# Nanobody mutations at a helix-and-loop surface of ribosomal protein eL22

The nanobody covered a surface of the large ribosomal subunit protein eL22 made of helix ends, adjoining loops and a short stretch of strand. This surface mixed acidic side chains and exposed backbone with aliphatic and aromatic groups. Every structure and binding outcome described here was predicted by computation, and none was measured.

Target sequence: MAITKKDNKAAKKAPVKFTIDCSSPANDGIFDIDSFEKFLHDRVKVGGRTGNLADAVAIAKGASGSLTITVQPNTQFPKRYIKYLTKKFLKKHQLRDWIRVISSSKNAYELRYFNIADADNDAEDDE

Starting nanobody sequence: EVQLLESGGGEVQPGGSLRLSCAASGFTVSKNIMSWYRQAPGKQREWVSTILQDGRLNYAESVKGRFTISRDNAKNTLYLQMSSLRAEDTAVYYCAKLEFEYRGGSAGVPHYWGQGTLVTVKP

A model of the two together, with the target as the first chain:
Amino acid sequence: MAITKKDNKAAKKAPVKFTIDCSSPANDGIFDIDSFEKFLHDRVKVGGRTGNLADAVAIAKGASGSLTITVQPNTQFPKRYIKYLTKKFLKKHQLRDWIRVISSSKNAYELRYFNIADADNDAEDDE
Amino acid sequence: EVQLLESGGGEVQPGGSLRLSCAASGFTVSKNIMSWYRQAPGKQREWVSTILQDGRLNYAESVKGRFTISRDNAKNTLYLQMSSLRAEDTAVYYCAKLEFEYRGGSAGVPHYWGQGTLVTVKP
């Protein structure tokens, strides 16, 4: 029984959890987290099925106005895709002028109201 | 100067209705995001309803189907029509203007508040 060195060292097959903290604008009724959750279910495609993420991606509301996206191992789901979809939702609901999507940690985003500091970060973050 | 004046509060029996008004001056209601909040005794202020600039309406789950936010652009006034009132709706109700503004390092959406109007739903 041969042990491959690469496969044993790549024991990185825990699911990856991403979070999106929507609490600030959601607590003012500007951002509808239930609509956002449904939007993600409808727009994230796994095997081309509408609103069906299969076993690869789970989307659920977390605590206090947050949303958690859990991605199973061997699924290509980059953090930037979350930012892209979130910006698309914000634009669809005419909220891009008010709300920025800010990377808050390695696997997390936060929705913040727009200010000068956030504008600088947003310009750097995606390009 | 931005001013918001709430009125229309009072006592009502369960199942009753009230219409709250918020007269605004110093800005145009229809060009701004306007909200209602409430604060019950011993509780934190909680969001009730918002009308966005484009007319979209959002409601807290606890009031969906019972409360209606609206505005009258000619009178520059925000309304909250409340129906099927319950004891847990007893609170001071506040009108709020949300606005977007650029500031170095500051929070981006300041709230301007009225003084509040008391709604009491008898047990």
């Amino acid at each position: 029984m041969a042990i491959t060195k690469k496969d044993n060292k790549a024991a990185k097959k825990a699911p990856v959890k991403f979070t999106i903290d929507c609490s600030s604008p959601a607590n003012d009724g500007i951002f509808d987290i239930d609509s956002f959750e449904k939007f993600l279910h409808d727009r994230v495609k796994v095997g081309g099925r509408t609103g069906n993420l299969a076993d690869a991606v789970a989307i659920a509301k977390g605590a206090s106005g947050s949303l958690t996206i859990t991605v199973q191992p061997n699924t290509q789901f980059p953090k930037r895709y979350i930012k892209y979809l979130t910006k698309k939702f914000l634009k669809k609901h005419q909220l891009r002028d008010w709300i920025r999507v800010i990377s808050s940690s390695k696997n997390a985003y936060e929705l913040r109201y727009f200010n000068i500091a956030d504008a600088d970060n947003d310009a750097e973050d995606d390009e | 100067e931005v001013q918001l004046l709430e009125s229309g509060g009072g006592e009502v029996q369960p199942g009753g209705s009230l219409r709250l008004s918020c007269a605004a001056s110093g800005f145009t209601v229809s060009k701004n995001i306007m909200s209602w909040y409430r604060q019950a005794p011993g509780k934190q202020r909680e969001w009730v309803s918002t009308i966005l600039q484009d007319g979209r309406l959002n409601y807290a789950e606890s009031v969906k189907g019972r409360f209606t936010i609206s505005r009258d652009n000619a009178k520059n006034t925000l309304y909250l029509q409340m129906s099927s009132l319950r004891a847990e709706d007893t609170a001071v109700y506040y009108c709020a203007k949300l606005e977007f503004e650029y500031r170095g390092g500051s929070a981006g959406v300041p709230h301007y508040w009225g003084q509040g109007t008391l709604v009491t739903v008898k047990p």

Residues were numbered sequentially along each chain, without an antibody numbering scheme. Each design was compared with its parent sequence, the best obtained up to that point.

## The surface around target I30 and W98

Q53I/L98G/V109L made predicted binding far weaker. In the parent sequence, binder Q53, L98 and V109 lay against target W98, I30 and Y113, respectively, but the mutant could not be placed reliably. Glycine may have removed hydrophobic cover from target I30, although its effect was not isolated.

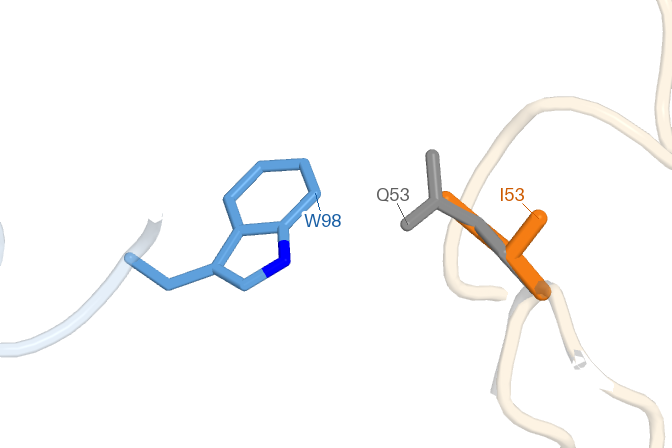
Q53I overlaid on the parent pose near target W98, with the old side chain gray, the new one orange and target residues blue. These views use one predicted model apiece and draw its polar contacts as dashes; a bond that most other predictions lack is treated as absent in the text.

I33L/S35N/D54S was far inferior by the score. Binder I33 had contacted target I30 and W98, while binder S35 and D54 only grazed target D28 and Q94, respectively. No dependable complex emerged to show which mutation was responsible.

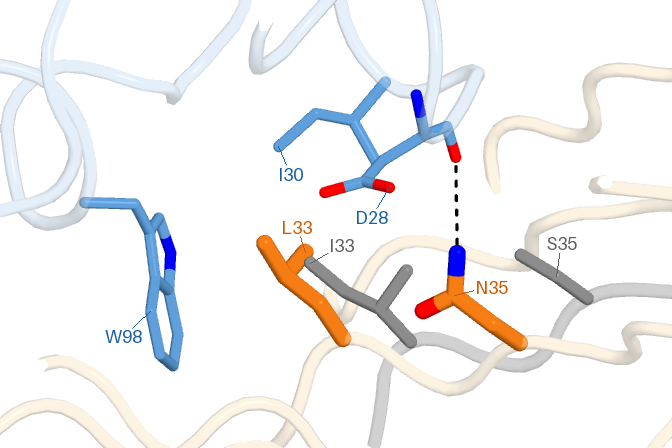
I33L and S35N with target D28, I30 and W98.

## The CDR3 and CDR2 contacts

G108Q left predicted binding about the same. The binder's glycine had brushed target Y113 and F114, and glutamine formed no lasting contact, so its amide apparently added nothing.

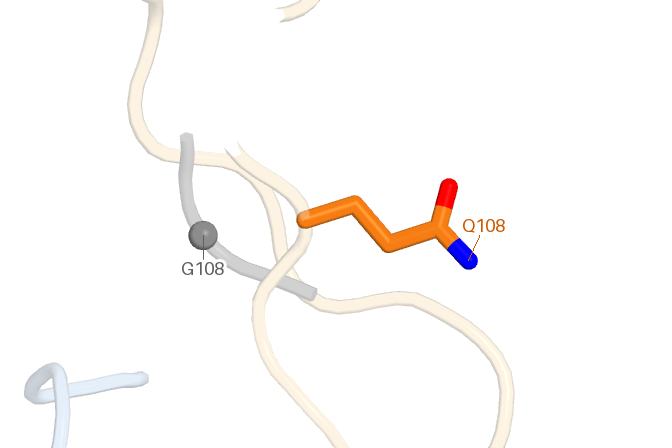
G108Q with the parent overlaid on the new pose and no target residue near enough to draw.

D54Y/R56K/F100L was level with the parent sequence by the score and was not retained. Binder Y54 settled against target H93 and Q94, while position 56 exchanged hydrogen bonds to target H93 for a salt bridge with target D32. Binder L100 contacted target W98 and Y113 where phenylalanine had met D97, W98 and F114, and binder Y102 lost target F114. Gains and losses may have cancelled.

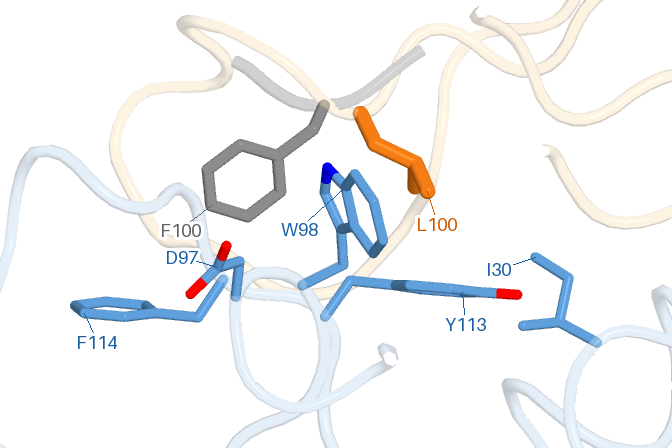
F100L with target I30, D97, W98, Y113 and F114.

With S35Y/R103W/G108M, predicted binding was far weaker. These binder positions had made marginal contact at most, and the mutant had no reliable placement. Tyrosine may have been too large for the space beside target D28, but all three mutations introduced bulky groups.

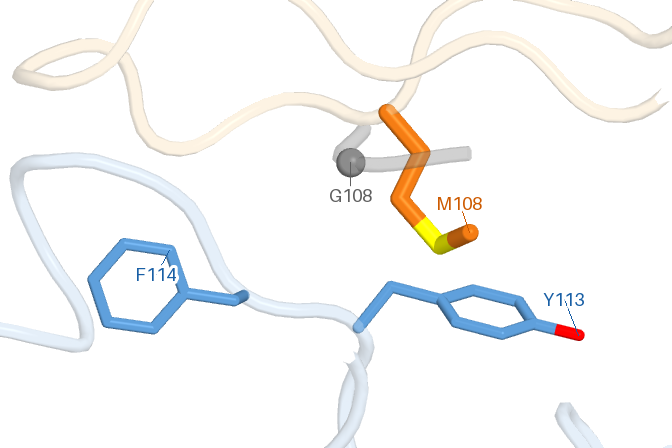
G108M overlaid on the parent pose near target Y113 and F114.

The single mutation N58A was far inferior by the score. Binder N58 in CDR2 had hydrogen bonded to the backbone of target G29, which an alanine side chain cannot do. The complex became uncertain, suggesting that this bond helped to position the nanobody.

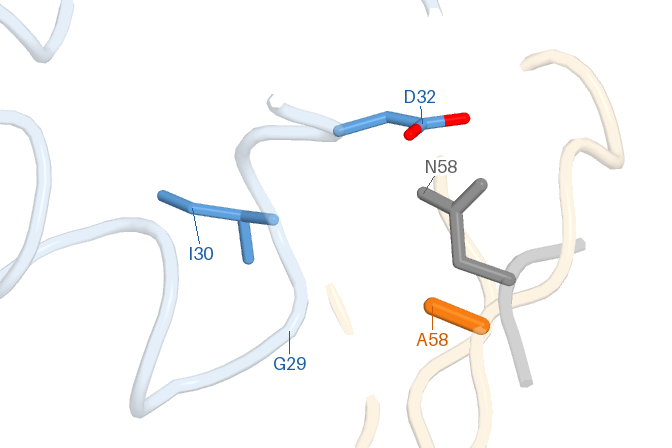
N58A with target G29, I30 and D32.

G104E produced no appreciable change in predicted binding. Neither residue at this CDR3 position engaged the target steadily. Elsewhere, binder Q53 gained a hydrogen bond to the backbone of target Q94, and binder Y102 lost its contact with target F114.

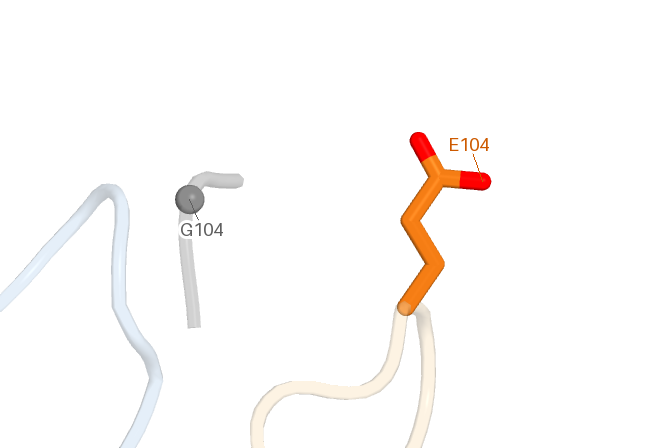
G104E with the parent overlaid on the new pose and no target residue within drawing range.

## The target's aromatic patch and D28–I30 segment

Predicted binding was weaker with V109W. The binder's valine had rested on target Y113, and the tryptophan design could not be positioned with confidence. The large indole may have fitted poorly where a compact side chain had sat.

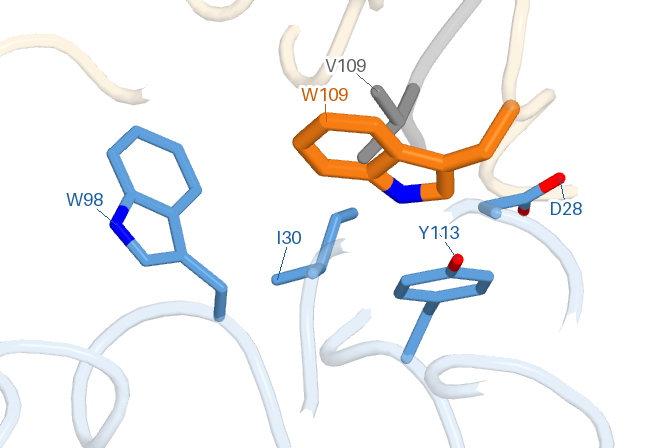
V109W with target D28, I30, W98 and Y113.

T50Q weakened predicted binding greatly. Binder T50 had hydrogen bonded to the backbone of target D28 and lain against target G29. Glutamine can also form hydrogen bonds, yet it gave no reliable complex, so it was probably too long for such a close approach to the backbone.

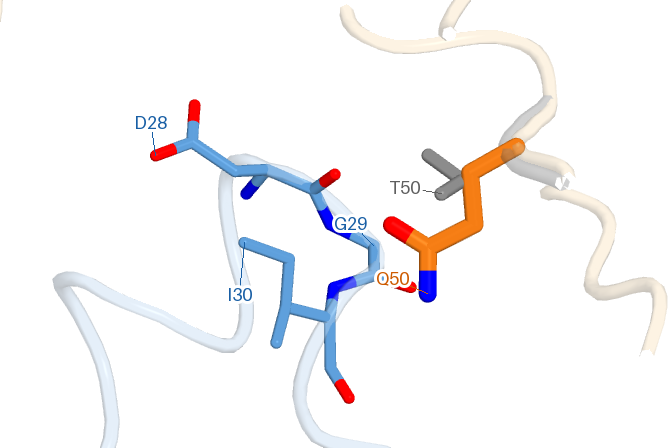
T50Q overlaid on the parent pose near target D28, G29 and I30.

F100V was comparable to the parent sequence by the score. Valine kept the contact with target W98 but lost those with target D97 and F114, while binder L98 gained contact with target W98. An aromatic ring therefore seemed dispensable at binder position 100.

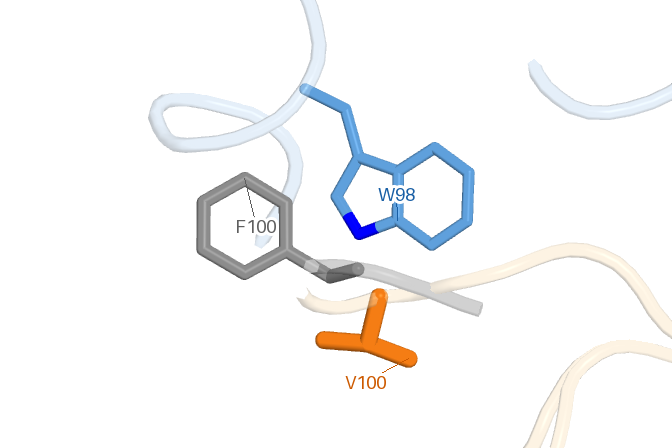
F100V near target W98, with the parent overlaid on the new pose.

R56N/L98Q/V109Y gave far weaker predicted binding. The original residues had engaged target H93, I30 and Y113, respectively, and no trustworthy arrangement replaced those contacts. A polar group beside target I30 or extra bulk beside target Y113 could have contributed, as could the shorter reach at binder position 56.

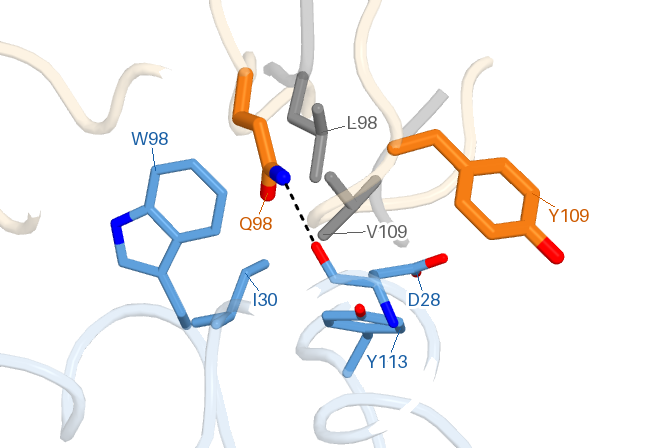
L98Q and V109Y with target D28, I30, W98 and Y113.

F100L alone was superior by the score and was carried forward in the new parent sequence. Leucine stayed against target W98 and gave up target D97 and F114. Valine had done the same without benefit, so the contacts did not explain the gain, though leucine's longer aliphatic chain may have fitted the indole better. In the earlier D54Y/R56K/F100L design, the accompanying mutations had apparently offset this advantage.

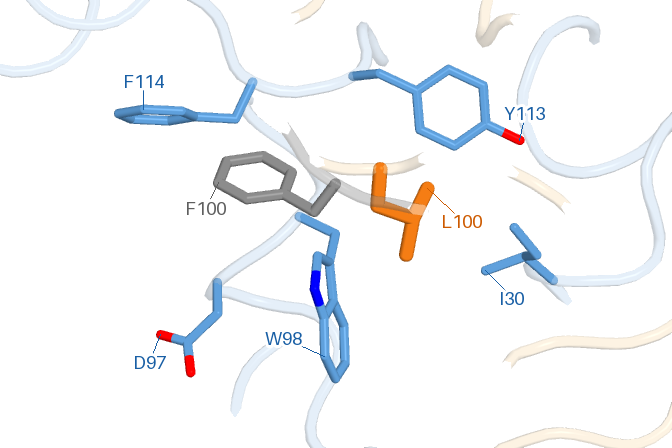
F100L with target I30, D97, W98, Y113 and F114.

L52W/S106E/V109H was far inferior to the new parent sequence by the score. Binder L52 and S106 had made glancing contact with target I30 and N115, respectively, and binder V109 had covered target Y113. The mutant's placement was uncertain, leaving crowding by the larger side chains as only a possible cause.

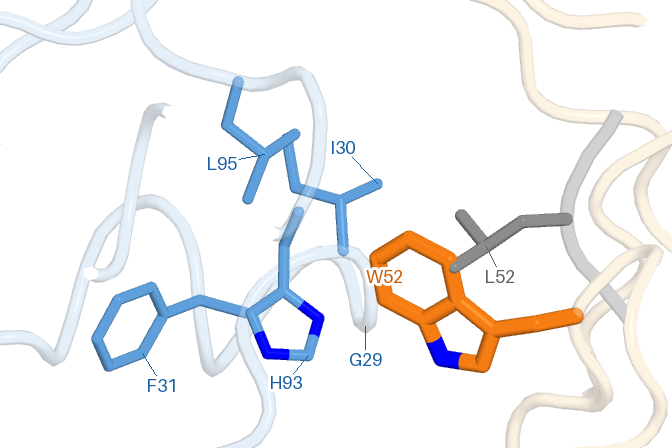
L52W with target G29, I30, F31, H93 and L95.

V109W, now on the F100L background, again made predicted binding weaker. This time a complex was resolved, with the tryptophan against target N115 instead of Y113. This supported the inference that a large ring could not take over valine's seat.

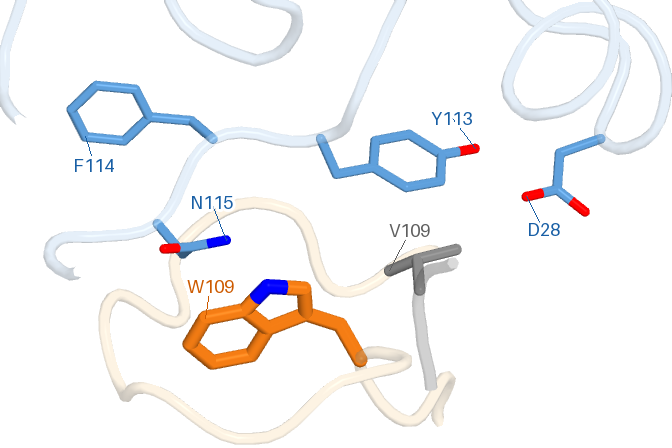
V109W with target D28, Y113, F114 and N115.

## The surface around target D28, D32 and H93

L52F/V109P/H111Y led to far weaker predicted binding. In the parent sequence, binder L52 skimmed target I30, binder V109 met target Y113, and binder H111 hydrogen bonded to target D28. No reliable complex was obtained. Proline may have distorted CDR3, or phenylalanine may have crowded the CDR2 contact.

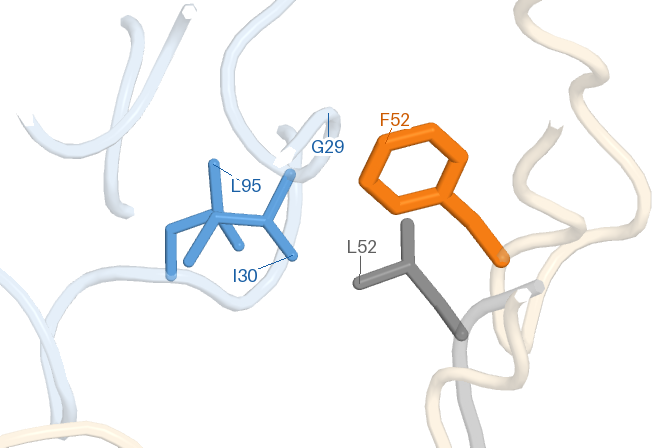
L52F with target G29, I30 and L95.

R56K/P110R/H111Y made predicted binding far stronger, and this design became the parent sequence. Where binder R56 had bonded to the backbone of target H93, lysine formed a salt bridge with target D32, hydrogen bonded to target S35 and lay against target H93. Binder Y111 preserved the hydrogen bond to target D28, and position 110 had no steady contact before or after.

The nanobody also shifted. Binder I33 and L52 gained contact with target W98 and L95, respectively, and binder T50 bonded to the backbone of target G29. In the binder framework, Y37 lost its bond to target D28, and W47 ceased packing against target N27 and D28. The new charge pair plausibly helped, but it had also appeared in the neutral D54Y/R56K/F100L design, and no single mutation could be credited.

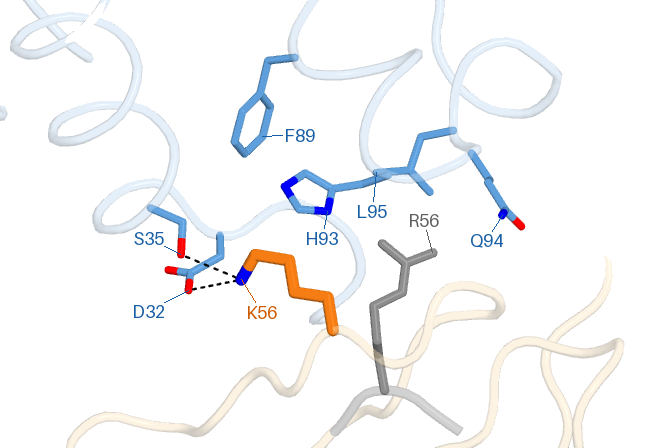
R56K with target D32, S35, F89, H93, Q94 and L95.

K56R/Y102R/G108A was inferior by the score. Binder R56 hydrogen bonded to target H93 but lacked lysine's links to target D32 and S35. Binder position 102 left target F114 and N115 for target W98 and the D97 backbone, and position 108 lost its faint contact with target Y113. The nanobody shifted again, regaining framework contacts with target N27 and D28 while binder I33, T50 and L52 lost contacts. Part of the preceding rearrangement thus seemed to be undone, although the mutations were not separated.

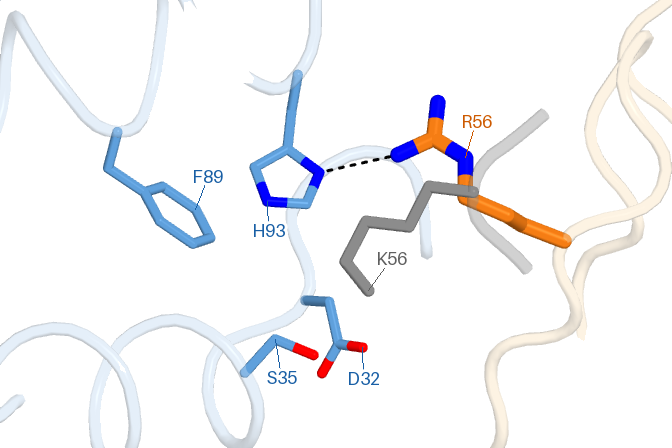
K56R with target D32, S35, F89 and H93.

## The interface as a whole

The best design carried R56K/F100L/P110R/H111Y. Its interface was modelled with confidence, and its predicted binding was far stronger than that of the starting nanobody.

Final nanobody sequence: EVQLLESGGGEVQPGGSLRLSCAASGFTVSKNIMSWYRQAPGKQREWVSTILQDGKLNYAESVKGRFTISRDNAKNTLYLQMSSLRAEDTAVYYCAKLELEYRGGSAGVRYYWGQGTLVTVKP

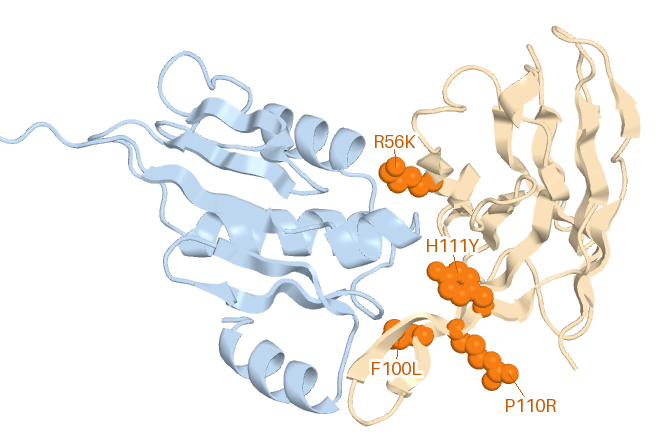
The final complex, with the target pale blue, the binder pale orange and the side chains changed from the start shown as orange spheres.

The predictions favored short polar side chains against the backbone around target G29, where single mutations showed the importance of binder T50 and N58. They also favored aliphatic residues on the hydrophobic surface: binder I33 and L98 on target I30, leucine at binder position 100 on target W98, and valine at binder position 109 on target Y113. Support for I33 and L98 came only from combined mutations. The same held for a lysine at binder position 56 reaching target D32, a tyrosine at 111 bonding to target D28, and a tyrosine at 102 against target F114 and N115.

The predictions disfavored lengthening binder T50 to glutamine, removing the amide of N58 and placing tryptophan at position 109. Less directly, they argued against aromatic residues at binder position 52, larger residues at 35, and glycine or glutamine at 98. Polar side chains added at binder positions 104 and 108 brought no predicted benefit.